The target is a putative toxin-antitoxin system toxin component of the PIN family, from Acidobacteriota.

Target sequence: MSAQEKYRAVFDCNVLVVAAARDKSHARACLRLAEFGYIELFVSRASLEELEDVLNRPGLRKFFPTLTDEVVQAFLIRLRETARFVRKVPKRFSYARDVDDEQYVDLAAAVDAHFIISRDKDLLSLNKGHTTECKEFRQRFRPLRVIEPLDFLREVAAVRNLSVAELRTELEQH

Starting minibinder sequence: NAQREFLLQFLESFPDMSDDEEGLREAERLYELLRENPDDPEVYERIADFMEENPGLKYFYSLYMELVEEEEEEFFSEEEEQ

This is the structural model for those sequences.
């Protein structure tokens, strides 16, 4: 895939938390796609503030003691260097079922993203649900899709004519 | 068993991450349930639902699902090699 035909993606906060906590994860591999320049990753002030808040929670730090202050700071610096920061994110979509995650749809709309990467059941239901809101989402924001990290790796591998295993091998050469 | 160890650790750590009294009682019940029923897949599903339904702790659900996917990939890779 040429640099001019990259997927444009938004990751929810939990995907970024997993990427920080587990180097071997599918979420981390998705972040490496951005670090390698295979995709364009977008973040907003709201998403970065939420991420920093979660990564500083004592419960998470006790659970993953490798998430020291130094490691978390380095992760956030690298993320800011990798992702494209979007200052202005207009409100575009209302989703009463999951108001806190409306920000990811608004960001994705603002940047004409192809994918929101998430494991959140309410966000994932936007693709397949039968409520008025889910149908509105599909009509207004085509071709935007909400998919899980492994499915995103499959999408990128396919356009590069690779298996997921081959793609992950390329990402490890970094 | 990595999945069981992760869930036991999460449930044991839950009081450090929440002061919701109903959630604390449920975490204690689920901890004992998993210890008493380590081979019951419905128990694992209940704990996963508990994580996903807790707004401040959904990142633990995401971490757990990574482990589930890793074990599924290892299982299917072994079958393909045979």
């Amino acid at each position: 895939m040429s640099a001019q035909e990259k997927y444009r993606a938004v990751f929810d906060c939990n995907v970024l938390v997993v990427a920080a906590a587990r180097d071997k994860s599918h979420a981390r591999a998705c972040l490496r796609l951005a670090e390698f320049g295979y995709i364009e990753l977008f973040v907003s002030r709201a998403s970065l503030e939420e991420l920093e808040d979660v990564l500083n929670r004592p419960g998470l730090r006790k659970f993953f003691p490798t998430l020291t202050d130094e490691v978390v700071q380095a992760f956030l610096i690298r993320l800011r260097e990798t992702a494209r920061f979007v200052r202005k994110v207009p409100k575009r979509f209302s989703y009463a079922r999951d108001v806190d995650d409306e920000q990811y749809v608004d960001l994705a709309a603002a940047v004409d993203a192809h994918f929101i990467i998430s494991r959140d059941k309410d966000l994932l239901s936007l693709n397949k649900g039968h409520t008025t809101e889910c149908k509105e989402f599909r009509q207004r924001f085509r071709p935007l899709r909400v998919i899980e990290p492994l499915d995103f790796l499959r999408e990128v591998a396919a356009v590069r004519n690779l298996s997921v295993a081959e793609l992950r091998t390329e990402l490890e050469q970094h | 068993n990595a999945q069981r160890e992760f869930l036991l650790q999460f449930l044991e750590s839950f009081p450090d991450m929440s002061d919701d009294e109903e959630g604390l009682r449920e975490a204690e019940r689920l901890y004992e349930l998993l210890r008493e029923n380590p081979d019951d897949p419905e128990v694992y599903e209940r704990i996963a639902d508990f994580m996903e339904e807790n707004p401040g702790l959904k990142y633990f659900y995401s971490l757990y699902m990574e482990l589930v996917e890793e074990e599924e990939e290892e299982f299917f890779s072994e079958e393909e090699e045979q």

All structures and binding outcomes here are predicted by computation, and none comes from an assay.

The first variant changes the binder's phenylalanine 6 to isoleucine and glycine 56 to glutamate. It is expected to be a much weaker binder than the starting design, which remains the current lead. Phe6 lay against the target's Phe63, and Gly56 made a backbone hydrogen bond to the target's Arg57. Neither replacement keeps a steady contact, and the binder shifts position.

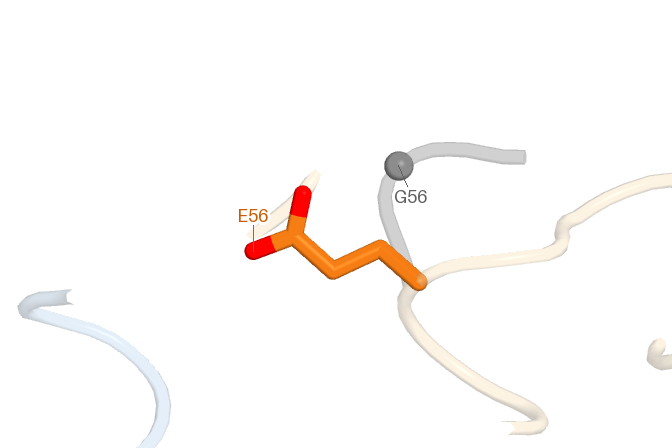
Glycine 56 to glutamate, with the old binder laid onto the new pose, in the close-up colours of gray for old, orange for new and blue for target residues, though none is near enough to draw here. Each close-up shows one of several predicted models, with close polar atoms joined by dashes; the discussion ignores those that don't recur across predictions.

Changing glutamate 52 to phenylalanine and tyrosine 59 to proline is expected to give a stronger binder, and this becomes the current lead. Glu52 put a negative charge beside the target's Asp120, whereas Phe52 rests against Asp120 and Lys121 without that repulsion. Pro59 keeps the target's Val54, trading Val17 and Leu60 for Asn14. Relief of repulsion is a plausible reason, though either edit could be responsible.

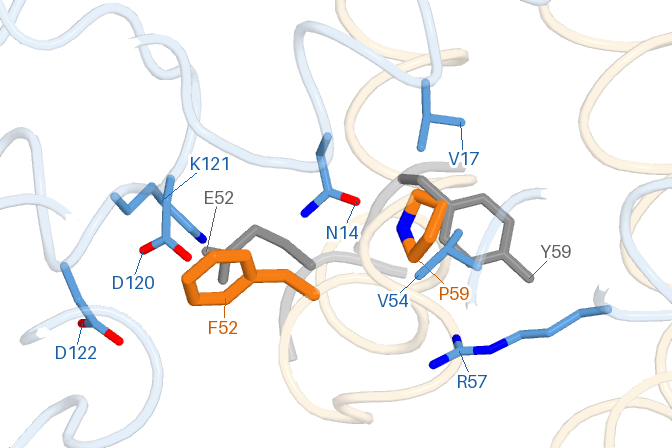
Tyrosine 59 to proline and glutamate 52 to phenylalanine, with target residues including Asn14, Val54, Asp120 and Lys121.

Next come glutamate 66 to leucine, leucine 67 to tyrosine and glutamate 69 to aspartate. A much weaker binder is expected. Both glutamates hydrogen-bonded to the target's His26 and formed salt bridges with its Arg119. Leu66 can do neither, the shorter Asp69 keeps only the salt bridge, and the pose moves. Position 67 just grazes the target's Arg22 either way, so the lost polar bonds are the likelier cause.

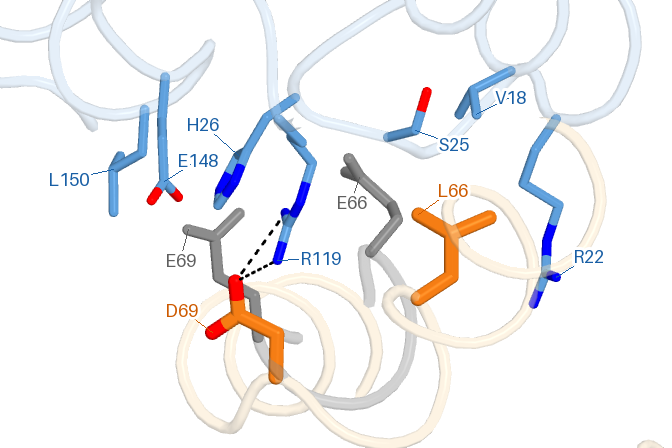
Glutamate 66 to leucine and glutamate 69 to aspartate, near the target's Val18, His26 and Arg119.

With glutamate 66 to glutamine and glutamate 69 to tryptophan, the variant is expected to bind much more weakly. It cannot be placed reliably on the target, so its contacts are unknown. Both edits remove a charge that paired with the target's Arg119, which may explain the result.

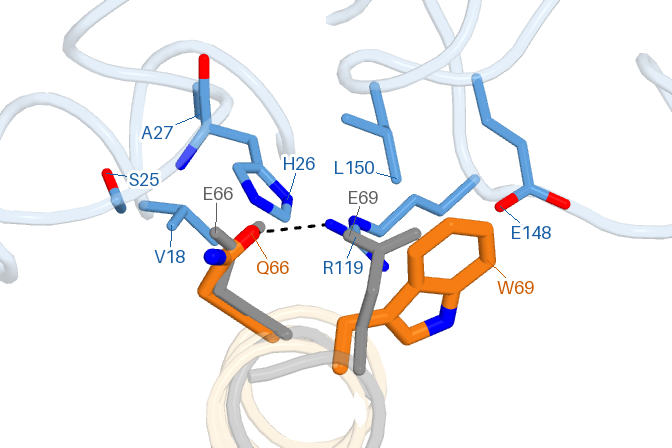
Glutamate 66 to glutamine and glutamate 69 to tryptophan, with the target's His26, Arg119 and Glu148.

Glutamine 9 to arginine and phenylalanine 10 to valine together yield what is expected to be a stronger binder, and both are carried forward. Both positions still touch the target's Phe63, but Arg9 adds a hydrogen bond to its backbone, and the binder's Ser13 now joins them. A long side chain that can both lie along a ring and donate a hydrogen bond seems to suit this loop edge, although the smaller Val10 may also help.

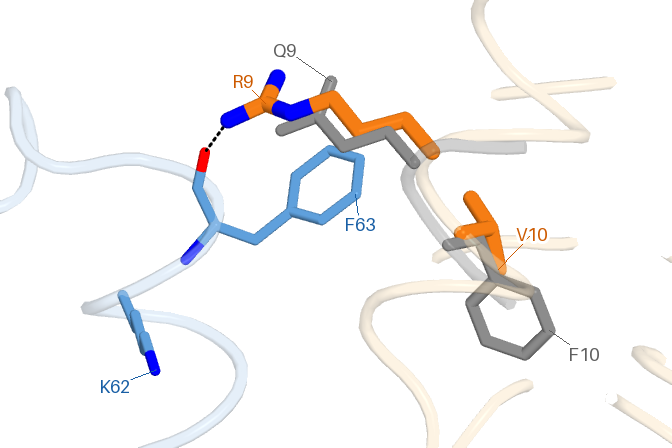
Glutamine 9 to arginine and phenylalanine 10 to valine, beside the target's Lys62 and Phe63.

The next variant takes arginine 9 to tyrosine and phenylalanine 60 to methionine, and is expected to be a much weaker binder. Tyr9 hydrogen-bonds to the backbone of the target's Lys62 instead of Phe63, and the binder's Phe6 loses touch with Phe63. Met60 meets the target's Leu60 and Phe63 as before. These modest changes do not fully explain so large a drop.

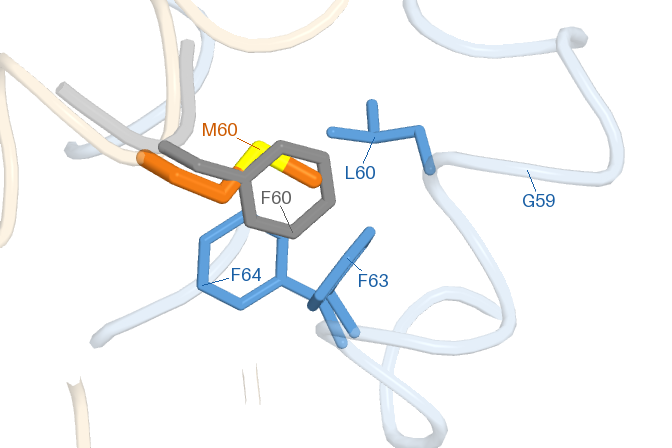
Phenylalanine 60 to methionine, among the target's Gly59, Leu60, Phe63 and Phe64.

For aspartate 16 to glutamate with glutamate 69 to tyrosine, the expectation is a much weaker binder. Glu16 preserves the salt bridge to the target's Lys62. Tyr69 replaces a like-charge approach to the target's Glu148 with a hydrogen bond, but gives up His26 and the salt bridge to Arg119. Those bonds appear to be worth more than the repulsion costs, though the binder's Ser13 and Met17 also leave the target's Phe63.

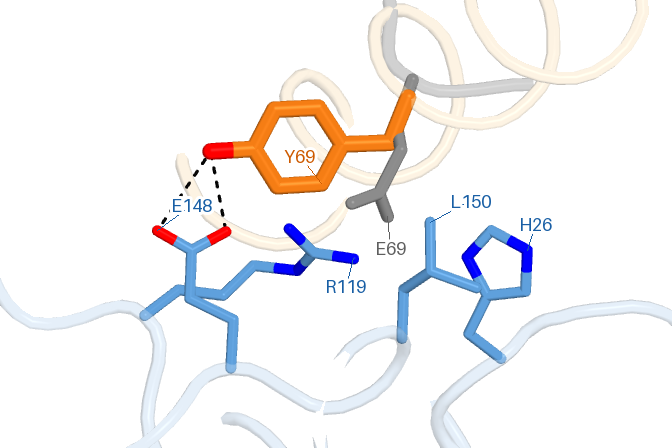
Glutamate 69 to tyrosine, with the target's His26, Arg119, Glu148 and Leu150.

Changing phenylalanine 52 to arginine and lysine 58 to leucine is expected to leave binding about the same, so the current lead stays. Arg52 still touches the target's Lys121, now with a like charge nearby. Leu58 forfeits a salt bridge to the target's Asp120, and the binder's Asp49 loses its own to Lys121. The contacts do not explain why this costs so little.

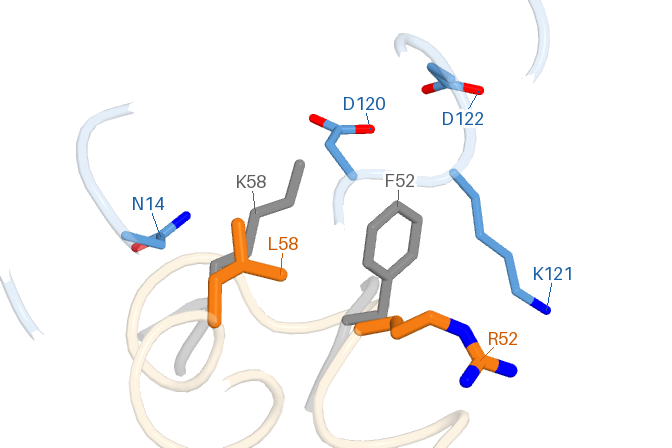
Phenylalanine 52 to arginine and lysine 58 to leucine, near the target's Asn14, Asp120 and Lys121.

Valine 10 to alanine, paired with glutamate 73 to lysine, is expected to make a much weaker binder. Ala10 scarcely reaches the target's Phe63, and the binder's Ser13 and Met17 lose that ring too. Lys73 drops the hydrogen bond to the target's His26 and finds no lasting partner. Two separate patches suffer, and either could account for the drop.

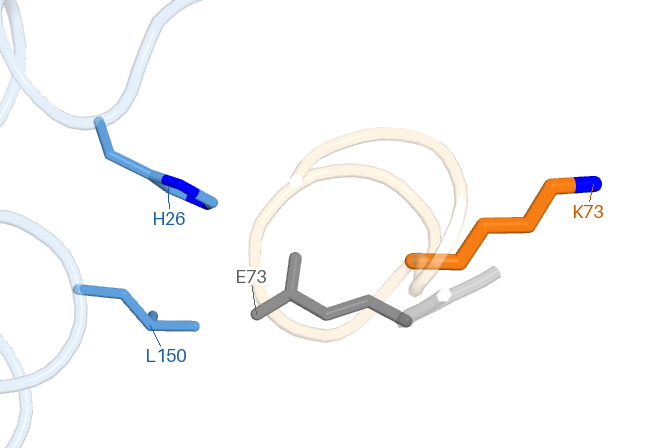
Glutamate 73 to lysine, with the target's His26 and Leu150.

Another variant combines valine 10 to alanine, proline 55 to tyrosine and glutamate 69 to tryptophan. Binding is expected to be much weaker, and no dependable pose emerges. Pro55 only brushed the target's Arg57, while the other edits shrink a side chain against the target's Phe63 and remove an acid from its His26 and Arg119. Both of those edits appeared in earlier setbacks, though never alone.

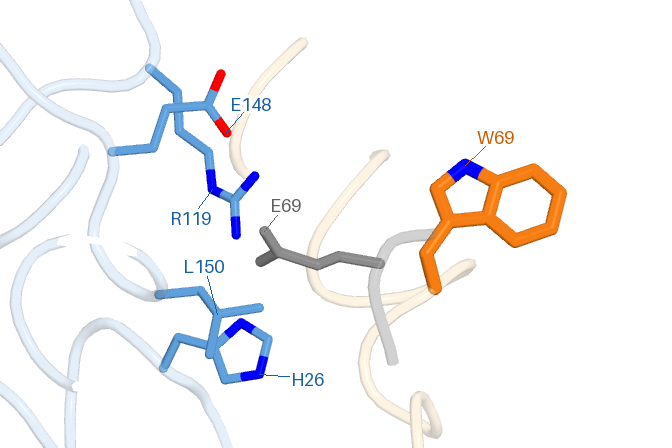
Glutamate 69 to tryptophan, with the target's His26, Arg119, Glu148 and Leu150.

The edits aspartate 49 to glutamate, serine 62 to arginine and glutamate 73 to valine are expected to produce a much weaker binder. Its position on the target is uncertain. Ser62 sat close to the target's Asn14, Val18 and Arg119, where a long, positive side chain might crowd and repel. Val73 cannot hydrogen-bond to the target's His26, while Glu49 at least retains the charge that paired with its Lys121.

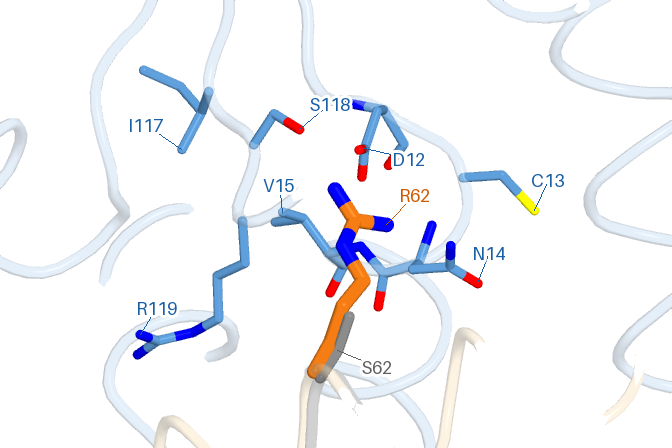
Serine 62 to arginine, with the variant laid onto the earlier design's pose, near the target's Asn14, Val15 and Arg119.

With tyrosine 61 to phenylalanine and leucine 63 to isoleucine, an equally strong binder is expected, more or less, and neither edit is kept. Phe61 settles closer to the target's Lys121. Ile63 touches the target's Val18, Arg22 and Phe64 just as leucine did, suggesting that this site accepts either hydrophobic shape.

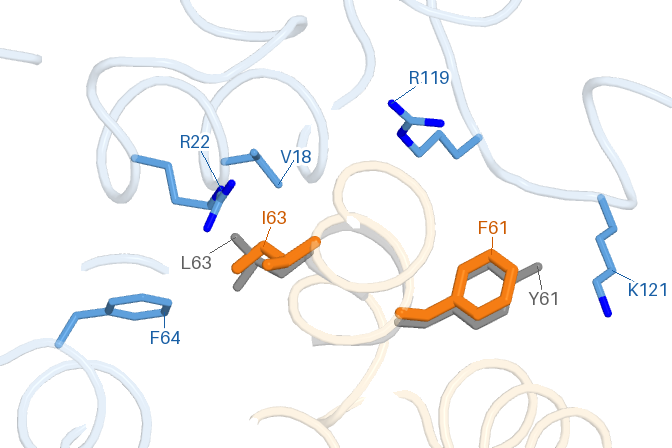
Leucine 63 to isoleucine and tyrosine 61 to phenylalanine, with the target's Val18, Arg22, Phe64 and Lys121.

Changing serine 13, serine 62 and leucine 63 each to isoleucine is expected to give a weaker binder. Ile13 adds contact with the target's Lys62, and Ile62 presses against its Asn14, Val15, Val18 and Arg119. However, the binder's Glu66 loses its salt bridge to Arg119, and Glu73 its hydrogen bond to the target's His26. Since Ile63 was tolerated before, extra bulk at 13 or 62 probably disturbs these bonds.

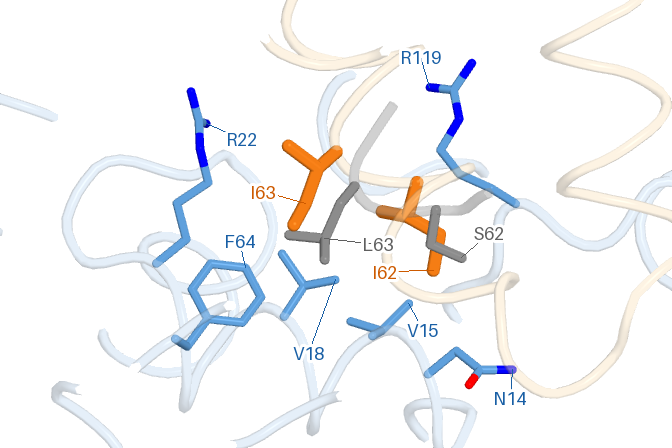
Leucine 63 to isoleucine and serine 62 to isoleucine, among target residues including Asn14, Val15, Val18 and Arg119.

Proline 55, leucine 63 and glutamate 66 all go to valine in the next variant, which is expected to be a much weaker binder. No trustworthy complex is predicted. Val66 cannot reproduce glutamate's bonds to the target's His26 and Arg119, and Val63 offers less surface to its Val18 and Phe64. Valine also favors helices less than either residue it replaces at these two positions.

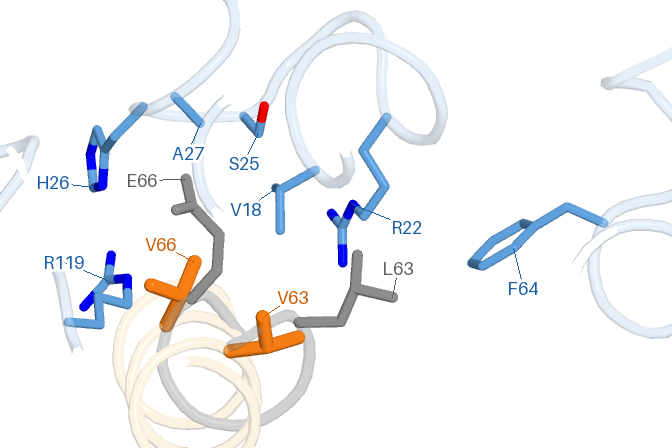
Glutamate 66 to valine and leucine 63 to valine, with the variant laid onto the earlier design's pose, near the target's Val18, His26, Phe64 and Arg119.

When phenylalanine 52 goes to leucine and leucine 63 to arginine, a much weaker binder is expected. Leu52 keeps the target's Lys121 but no longer reaches Asp120. Arg63 leaves the target's Phe64 and brings positive charge beside its Arg22, which loses its salt bridge with the binder's Glu70. That charge is the likelier problem, since an earlier variant lost Phe52 with little effect.

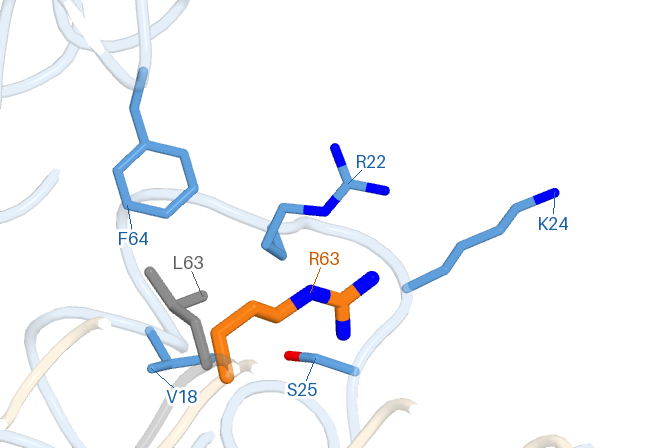
Leucine 63 to arginine, with target residues including Val18, Arg22 and Phe64.

Alanine 2 to glutamate, serine 62 to alanine and methionine 65 to lysine are expected to make a stronger binder, which becomes the current lead. Ala2 had no steady partner, but Glu2 forms a salt bridge with the target's Arg22. Ala62 stays small, Lys65 lies along the target's Arg119 as methionine did, and the binder's Phe60 now reaches the target's Phe64. The salt bridge is an appealing explanation, but no variant tests it alone.

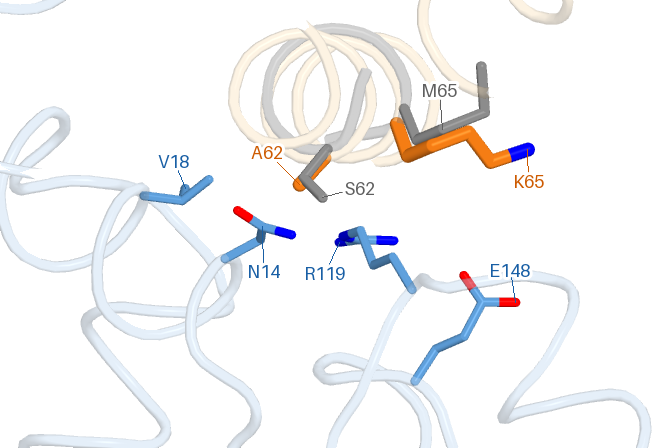
Serine 62 to alanine and methionine 65 to lysine, with the target's Asn14, Val18, Arg119 and Glu148.

The combination of glutamate 2 to arginine, arginine 9 to valine and phenylalanine 52 to aspartate is expected to be a weaker binder. Arg2 turns attraction to the target's Arg22 into repulsion, Val9 loses the hydrogen bond to the backbone of its Phe63, and Asp52 returns negative charge beside its Asp120. Each removes a feature of an earlier gain, so their costs cannot be separated.

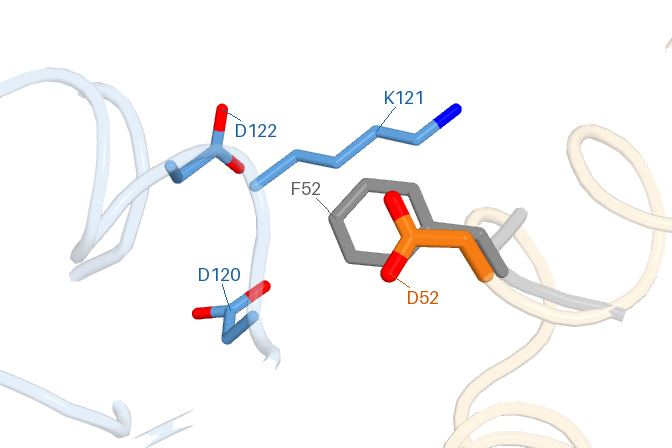
Phenylalanine 52 to aspartate, beside the target's Asp120, Lys121 and Asp122.

Methionine 17 to leucine with glutamate 70 to glutamine is expected to bind about as well as the current lead, and is not carried forward. Leu17 keeps the target's Gly59 but loses Phe63. Gln70 exchanges the salt bridge to the target's Arg22 for hydrogen bonds to Arg22 and the backbone of Lys24, which may compensate.

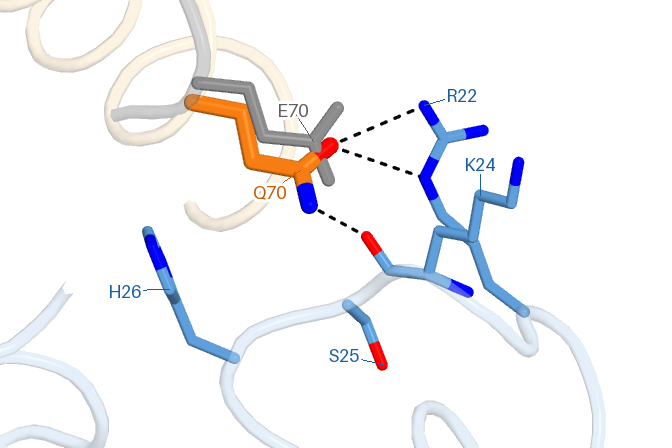
Glutamate 70 to glutamine, with the target's Arg22, Lys24, Ser25 and His26.

The best design overall therefore carries Glu2, Arg9, Val10, Phe52, Pro59, Ala62 and Lys65. It has a confidently modelled interface and is expected to be a much stronger binder than the starting design.

Final sequence: NEQREFLLRVLESFPDMSDDEEGLREAERLYELLRENPDDPEVYERIADFMFENPGLKPFYALYKELVEEEEEEFFSEEEEQ

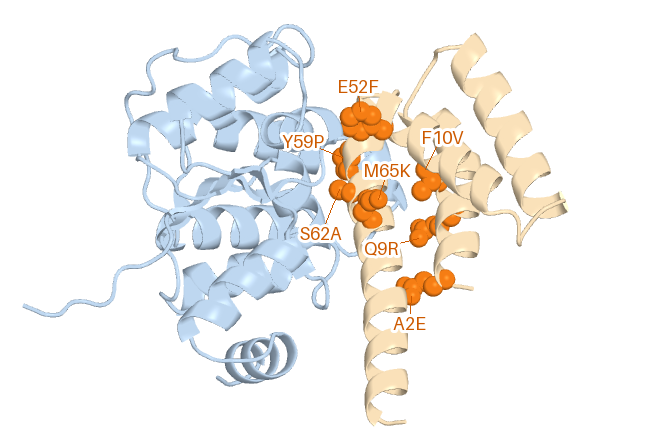
The whole final complex, with the target pale blue, the binder pale orange and side chains that differ from the start as orange spheres.

Although edits were always tested in groups, the predictions favor a consistent pattern. The binder's Glu66 and Glu69 engage the target's His26 and Arg119, supported by Glu73 at His26, and every variant replacing any of them fares much worse. The target's Arg22 favors acidic or neutral polar partners, such as the binder's Glu2 and either glutamate or glutamine at 70. The target's Phe63 is best surrounded by the binder's Phe6, Val10 and Phe60, with Arg9 bonding to its backbone. Binder position 63 suits leucine or isoleucine against the target's Val18 and Phe64, and position 62 suits a small side chain. The predictions argue against bulk at 62, positive charge near the target's Arg22, an acid at binder position 52 beside the target's Asp120, and added hydrophobic contact that comes at the expense of the bonds to His26 and Arg119.